Designing a minibinder against proteasome assembly chaperone 3

The target was proteasome assembly chaperone 3 from Coccomyxa, possibly a single domain of it. The site was a largely hydrophobic face of β-strands, bordered by loops and some charged residues.

Target sequence: MVQSFPVRTQQWEADVGGTRTDFLSTLYTDRLMVVATQLGALGTIQSAKAEAVLEGQHTFAVDTLLGRRDDSALTVCARHMAEKLLDAGCTRPLLLSVGLRDHSLEAMRSIIGEVLDHPLW

The starting minibinder, 90 residues long: MKVRAALDDNGEVVEADDPEARKEAKRVAKKIRKELKKRGKPDLKSISEMVEIEWKDGTKTYLIKIEFKDGSKHLAVYEDDKGLQVHKLN

Backbone model:
Amino acid sequence: MVQSFPVRTQQWEADVGGTRTDFLSTLYTDRLMVVATQLGALGTIQSAKAEAVLEGQHTFAVDTLLGRRDDSALTVCARHMAEKLLDAGCTRPLLLSVGLRDHSLEAMRSIIGEVLDHPLW
Amino acid sequence: MKVRAALDDNGEVVEADDPEARKEAKRVAKKIRKELKKRGKPDLKSISEMVEIEWKDGTKTYLIKIEFKDGSKHLAVYEDDKGLQVHKLN
Repeated sequence: MVQSFPVRTQQWEADVGGTRTDFLSTLYTDRLMVVATQLGALGTIQSAKAEAVLEGQHTFAVDTLLGRRDDSALTVCARHMAEKLLDAGCTRPLLLSVGLRDHSLEAMRSIIGEVLDHPLW
Repeated sequence: MKVRAALDDNGEVVEADDPEARKEAKRVAKKIRKELKKRGKPDLKSISEMVEIEWKDGTKTYLIKIEFKDGSKHLAVYEDDKGLQVHKLN
């Protein structure tokens, strides 16, 4: 169990789609930031925030803050990660940076799994 | 990738694994304040929760939550060679 600090961070590496991928998660006071990159640099940065529950389902507003704004795979990734995090008890909005060479759904699923295996919330 | 240093609400490094990271965090905070003033942005209320990422090629990216005196919160992304990008958070 990790004691809370003003900013908590965790970094690790994993293979995503056969490519070594750097991960960082940071627990800010009001949100979780996640970086997953194969580029040696930040990728597209997105914000995902839970909205009202409609008919038993959470919806998520996803905004692209920096990078490619028209990549639907990244938007879906941010939405799915935020959904999984909420299911796992993380009530903080998500700030996600993804830098992958291939935006396949399998790669996105792997990224989400890696983050869930390394909770800070 | 190496990750260092967090600043508190006063711009003090709360947790750093070496003194040079603390020194760099203060330098970056000063540069951010100066750049935001040049852009005509409101005065900062705080620079807090700064994370330094050092990439394998030795370059560094700073991810910082900032709050202006008007209460708005932003993500600042700072790199010496690319400058400052600021994005409003909801």

Every structure and binding effect described here was computed, not measured. Each design was made from the current lead, initially the starting minibinder, and compared with it.

With W55F, predicted binding was far weaker. The tryptophan, on the binder's third strand, had rested against target T37, G40, A41 and L42. Phenylalanine gave no reliable complex, suggesting that a smaller aromatic ring could not cover this patch.

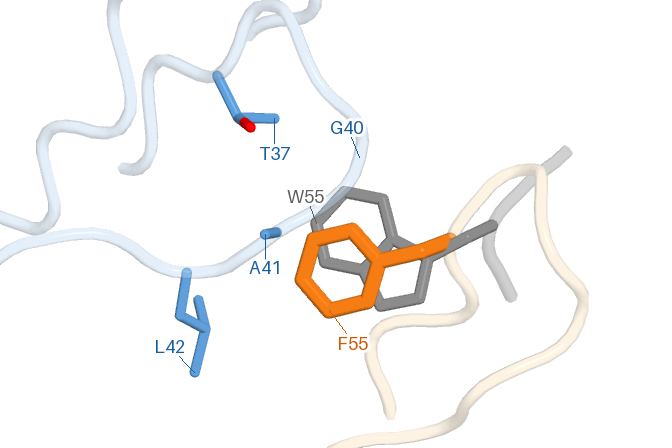
W55F beside target T37, G40, A41 and L42, with the old side chain gray, the new one orange and target residues blue. Here and below, any dashes link polar atoms that lie close in one sampled model; the discussion ignores those that don't recur across predictions.

K73E was predicted to impair binding. On the fifth strand, it replaced a salt bridge to target D30 with neighbouring negative charges. The binder shifted, probably through repulsion, and its N90 lost a backbone hydrogen bond to target R31.

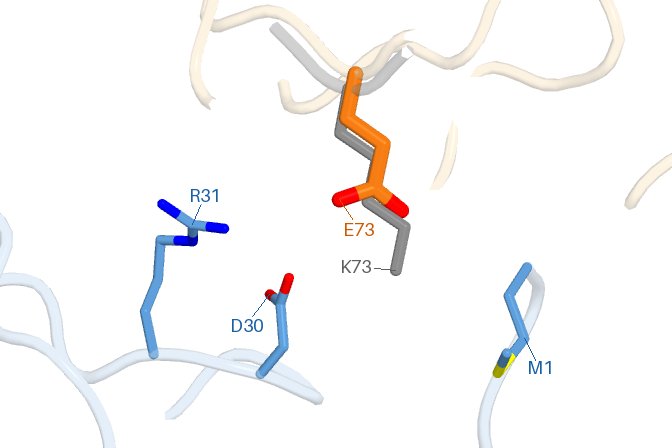
K73E with target M1, D30 and R31.

V51F scored far below the current lead. The third-strand valine had sat against target T26, and the model could not place the variant with confidence. A rigid ring was probably too bulky between the two sheets.

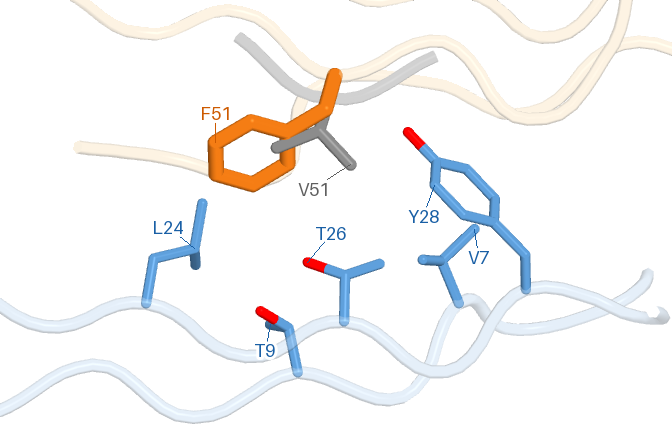
V51F with target V7, T9, L24, T26 and Y28.

I53D was much less likely to bind, by the model. Further along that strand, isoleucine had met target L24. No dependable complex emerged with aspartate, plausibly because burying a charge against leucine is costly.

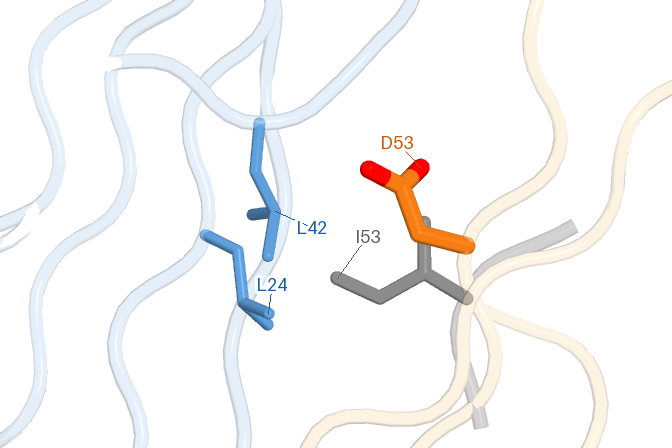
I53D laid onto the earlier design's pose, with target L24 and L42.

L7Q+G11D was predicted to strengthen binding and became the current lead. Neither original residue had held a steady contact. Q7, on the first strand, only grazed target Q3 and F5, while D11, in a loop, made no lasting contact. Elsewhere, binder L63 gained a backbone hydrogen bond to target Y28, and binder M1 lost its packing on target F23 and L24. The benefit may have been indirect, and neither change could be credited alone.

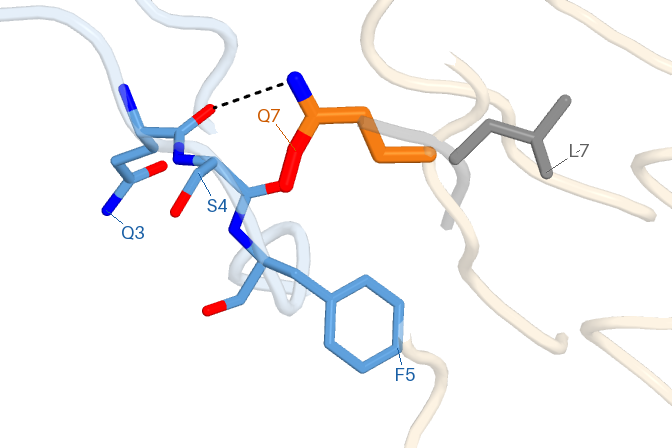
L7Q with target Q3, S4 and F5.

E49P+K88F left predicted binding about level and was not kept. The third-strand glutamate had touched target V7, Y28 and T29, hydrogen bonding to the last; proline retained only V7. On the sixth strand, F88 merely brushed target L65, as lysine had. The bonds to T29 therefore looked dispensable.

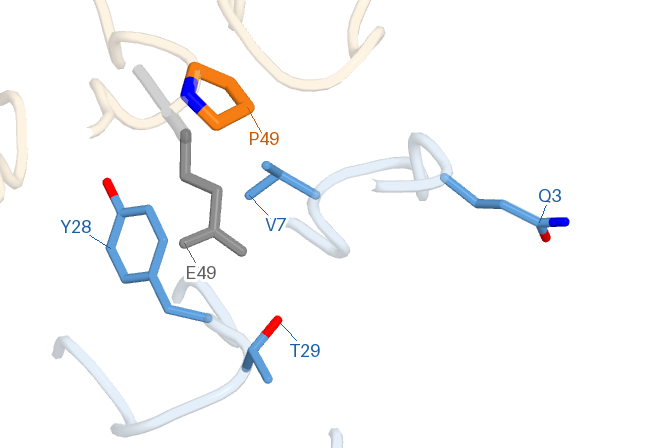
E49P with target Q3, V7, Y28 and T29.

For E49D+W55D, predicted binding was much weaker, and no convincing complex formed. The pair shortened the glutamate beside target T29 and put a charge where tryptophan had covered target A41 and L42. Given W55F, losing the tryptophan was the likelier cause.

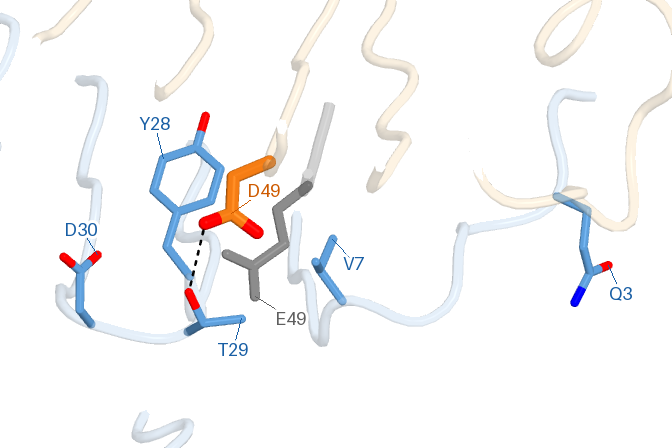
E49D with target Q3, V7, Y28, T29 and D30.

E49I+K73R scored about the same as the current lead, which stayed. Neither new side chain held a steady contact, so position 49 lost target V7, Y28 and T29, and position 73 its salt bridge to target D30. The binder shifted, and new hydrogen bonds, from its Q7 to target T29 and its M50 to target Y28, may have compensated.

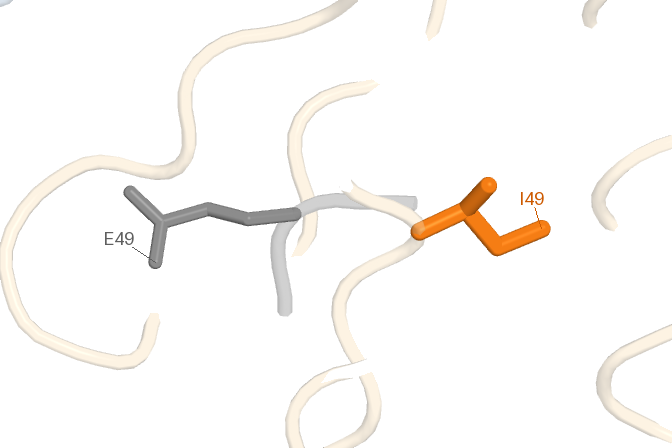
E49I, with the old binder laid onto the new pose and no target residue near enough to draw.

M1G was predicted to weaken binding. The N-terminal methionine had lain against target D22, whereas glycine offered just a backbone hydrogen bond to target Q11. Side-chain packing apparently helped secure this end.

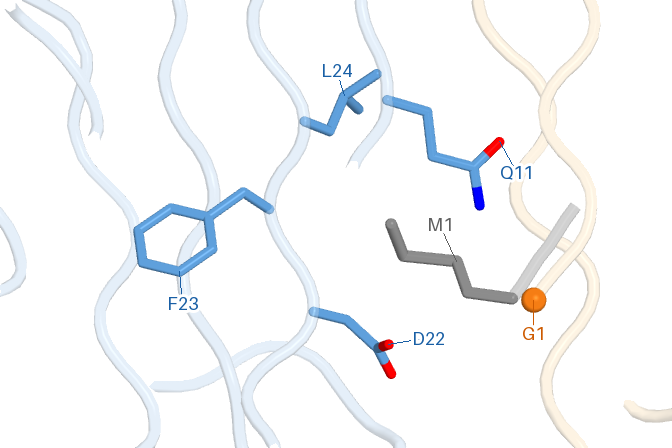
M1G with target Q11, D22, F23 and L24.

W55V scored far below the current lead. Valine reached target G40 but gave up T37, A41 and L42. Hydrophobicity alone seemed insufficient here without tryptophan's broad ring.

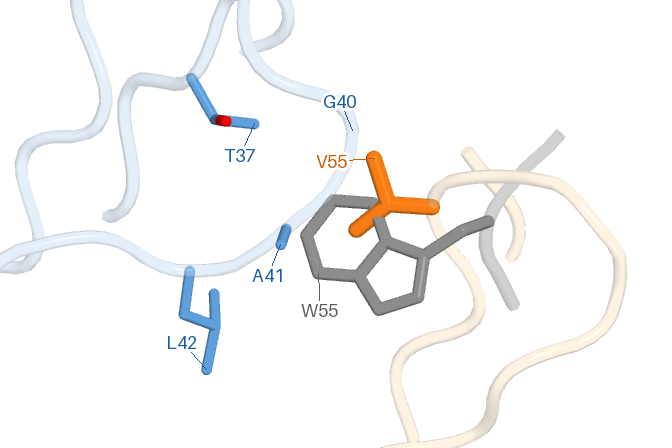
W55V with target T37, G40, A41 and L42.

A16I made little difference to predicted binding and was dropped. On the second strand, alanine had skimmed target F5 and isoleucine skimmed target S4, so the extra bulk found little to pack against.

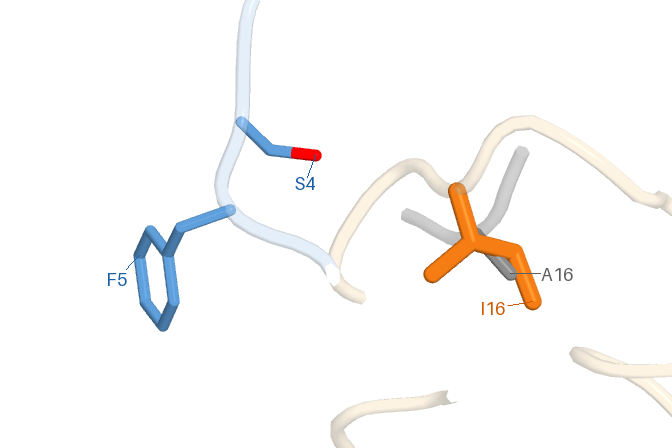
A16I with target S4 and F5.

A16P+E49D was less likely to bind, by the model. Proline lost the faint contact with target F5. The shorter aspartate kept target V7 and Y28, making a backbone hydrogen bond to Y28, but lost T29, and binder L63 lost its own bond to Y28. Either the aspartate or a proline-distorted strand could have been responsible.

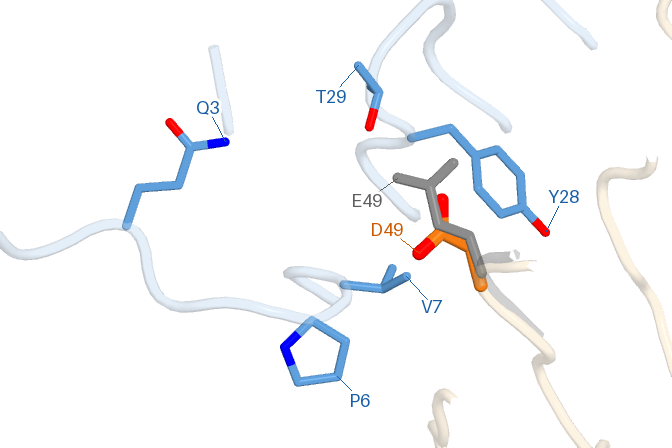
E49D with target Q3, P6, V7, Y28 and T29.

L75M left predicted binding essentially unchanged and was not adopted. On the fifth strand, leucine had met target I45, while methionine met target L95, apparently an even trade of hydrophobic contacts.

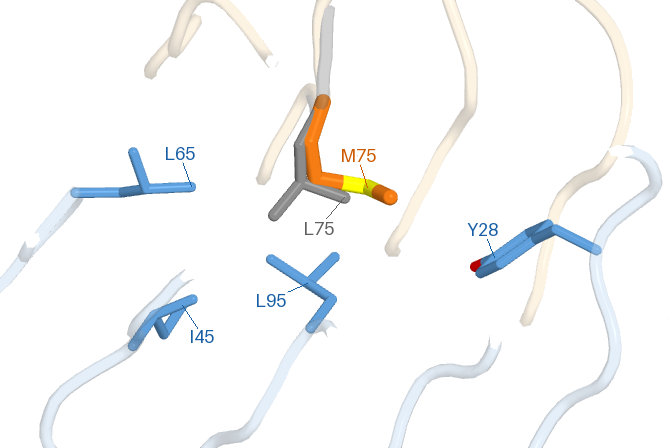
L75M with target Y28, I45, L65 and L95.

E15L+V51E was predicted to impair binding. On the second strand, leucine retained only a trace of glutamate's packing on target F5. E51 still touched target T26, reached V7 and hydrogen bonded to T26 and Y28, but binder L63 lost its bond to Y28. The new bonds may not have repaid burying a charge, though the changes were not tested separately.

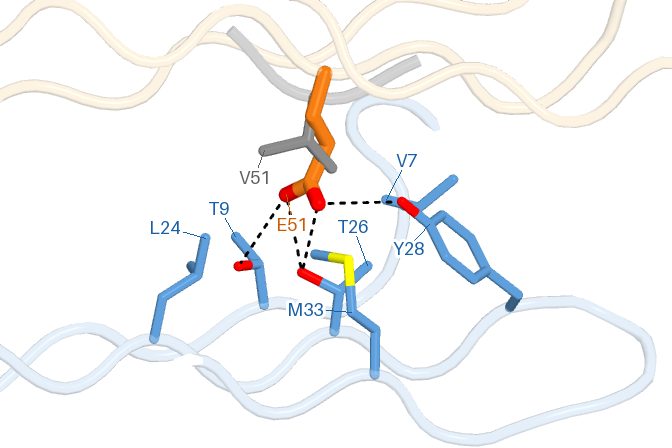
V51E with target V7, T9, L24, T26, Y28 and M33.

Predicted binding was weaker with N90Y. The C-terminal asparagine had made a backbone hydrogen bond to target R31. Tyrosine lost it and only glanced off target D30, R31 and K49, suggesting that this polar corner suited a smaller residue.

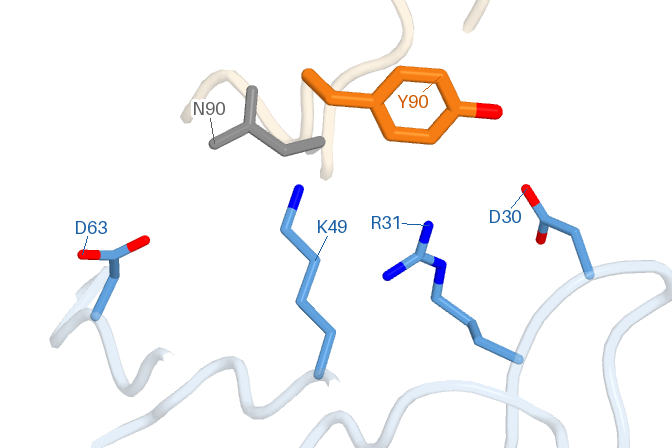
N90Y with target D30, R31, K49 and D63.

K65P was predicted to improve binding greatly and became the current lead. The fourth-strand lysine had packed against target Y28 and D30, forming a salt bridge with D30; proline kept only Y28. Binder V51 now also reached Y28, and binder Q7 engaged target P6 and V7, although some packing on target I45, L66 and L95 was lost. A compact, rigid residue may have seated better against the tyrosine, while binder K73 remained to pair with D30.

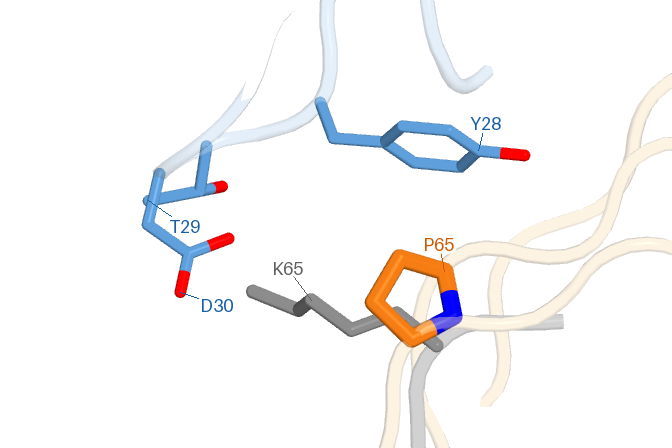
K65P with target Y28, T29 and D30.

D8L scored above the current lead and replaced it. Neither residue at this first-strand position made steady contact with the target. Binder M1 regained target L24 and binder Q85 regained target L66, but the contacts did not explain how the change brought this about.

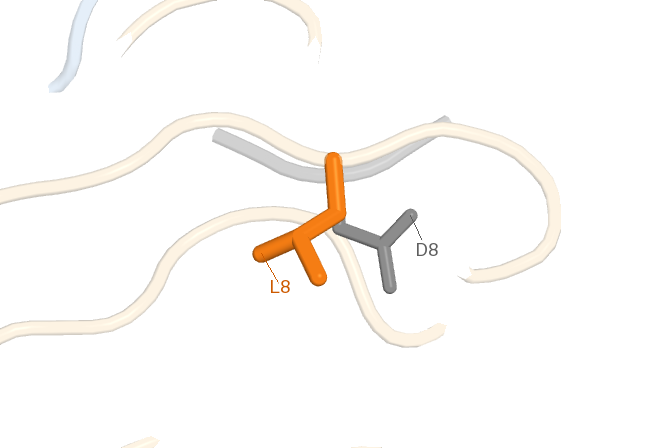
D8L, with no target residue near enough to draw.

That design, carrying L7Q+D8L+G11D+K65P, was the best overall. It scored far above the start, and its interface was modelled with confidence.

Final sequence: MKVRAAQLDNDEVVEADDPEARKEAKRVAKKIRKELKKRGKPDLKSISEMVEIEWKDGTKTYLIPIEFKDGSKHLAVYEDDKGLQVHKLN

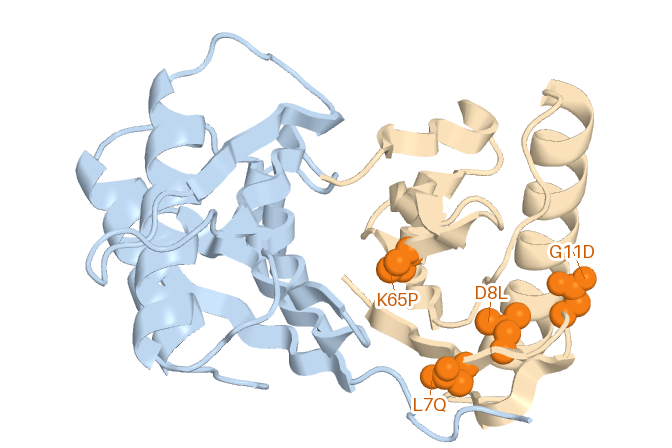
The final complex, with the target pale blue, the binder pale orange and side chains that differ from the start as orange spheres.

The predictions favored a closely fitted hydrophobic strand on the binder: tryptophan at 55 over target T37 and G40 to L42, isoleucine at 53 against target L24, and a small valine at 51 against target T26 and Y28. They also favored proline at 65 beside target Y28, methionine at 1 over target D22 to L24, and asparagine at 90 near target R31. Lysine suited position 73, opposite target D30, and either leucine or methionine served at 75. Binder L63, H87 and Q85 contributed contacts to the target sheet but were never varied, and position 49 accepted proline or isoleucine in paired changes.

By the model, the things to avoid were a smaller residue at 55, a bulky ring at 51 or 90, glycine at 1, and negative charge at 53, at 73 and possibly at 51. A lost salt bridge or an added hydrogen bond was not, by itself, a dependable guide to predicted binding.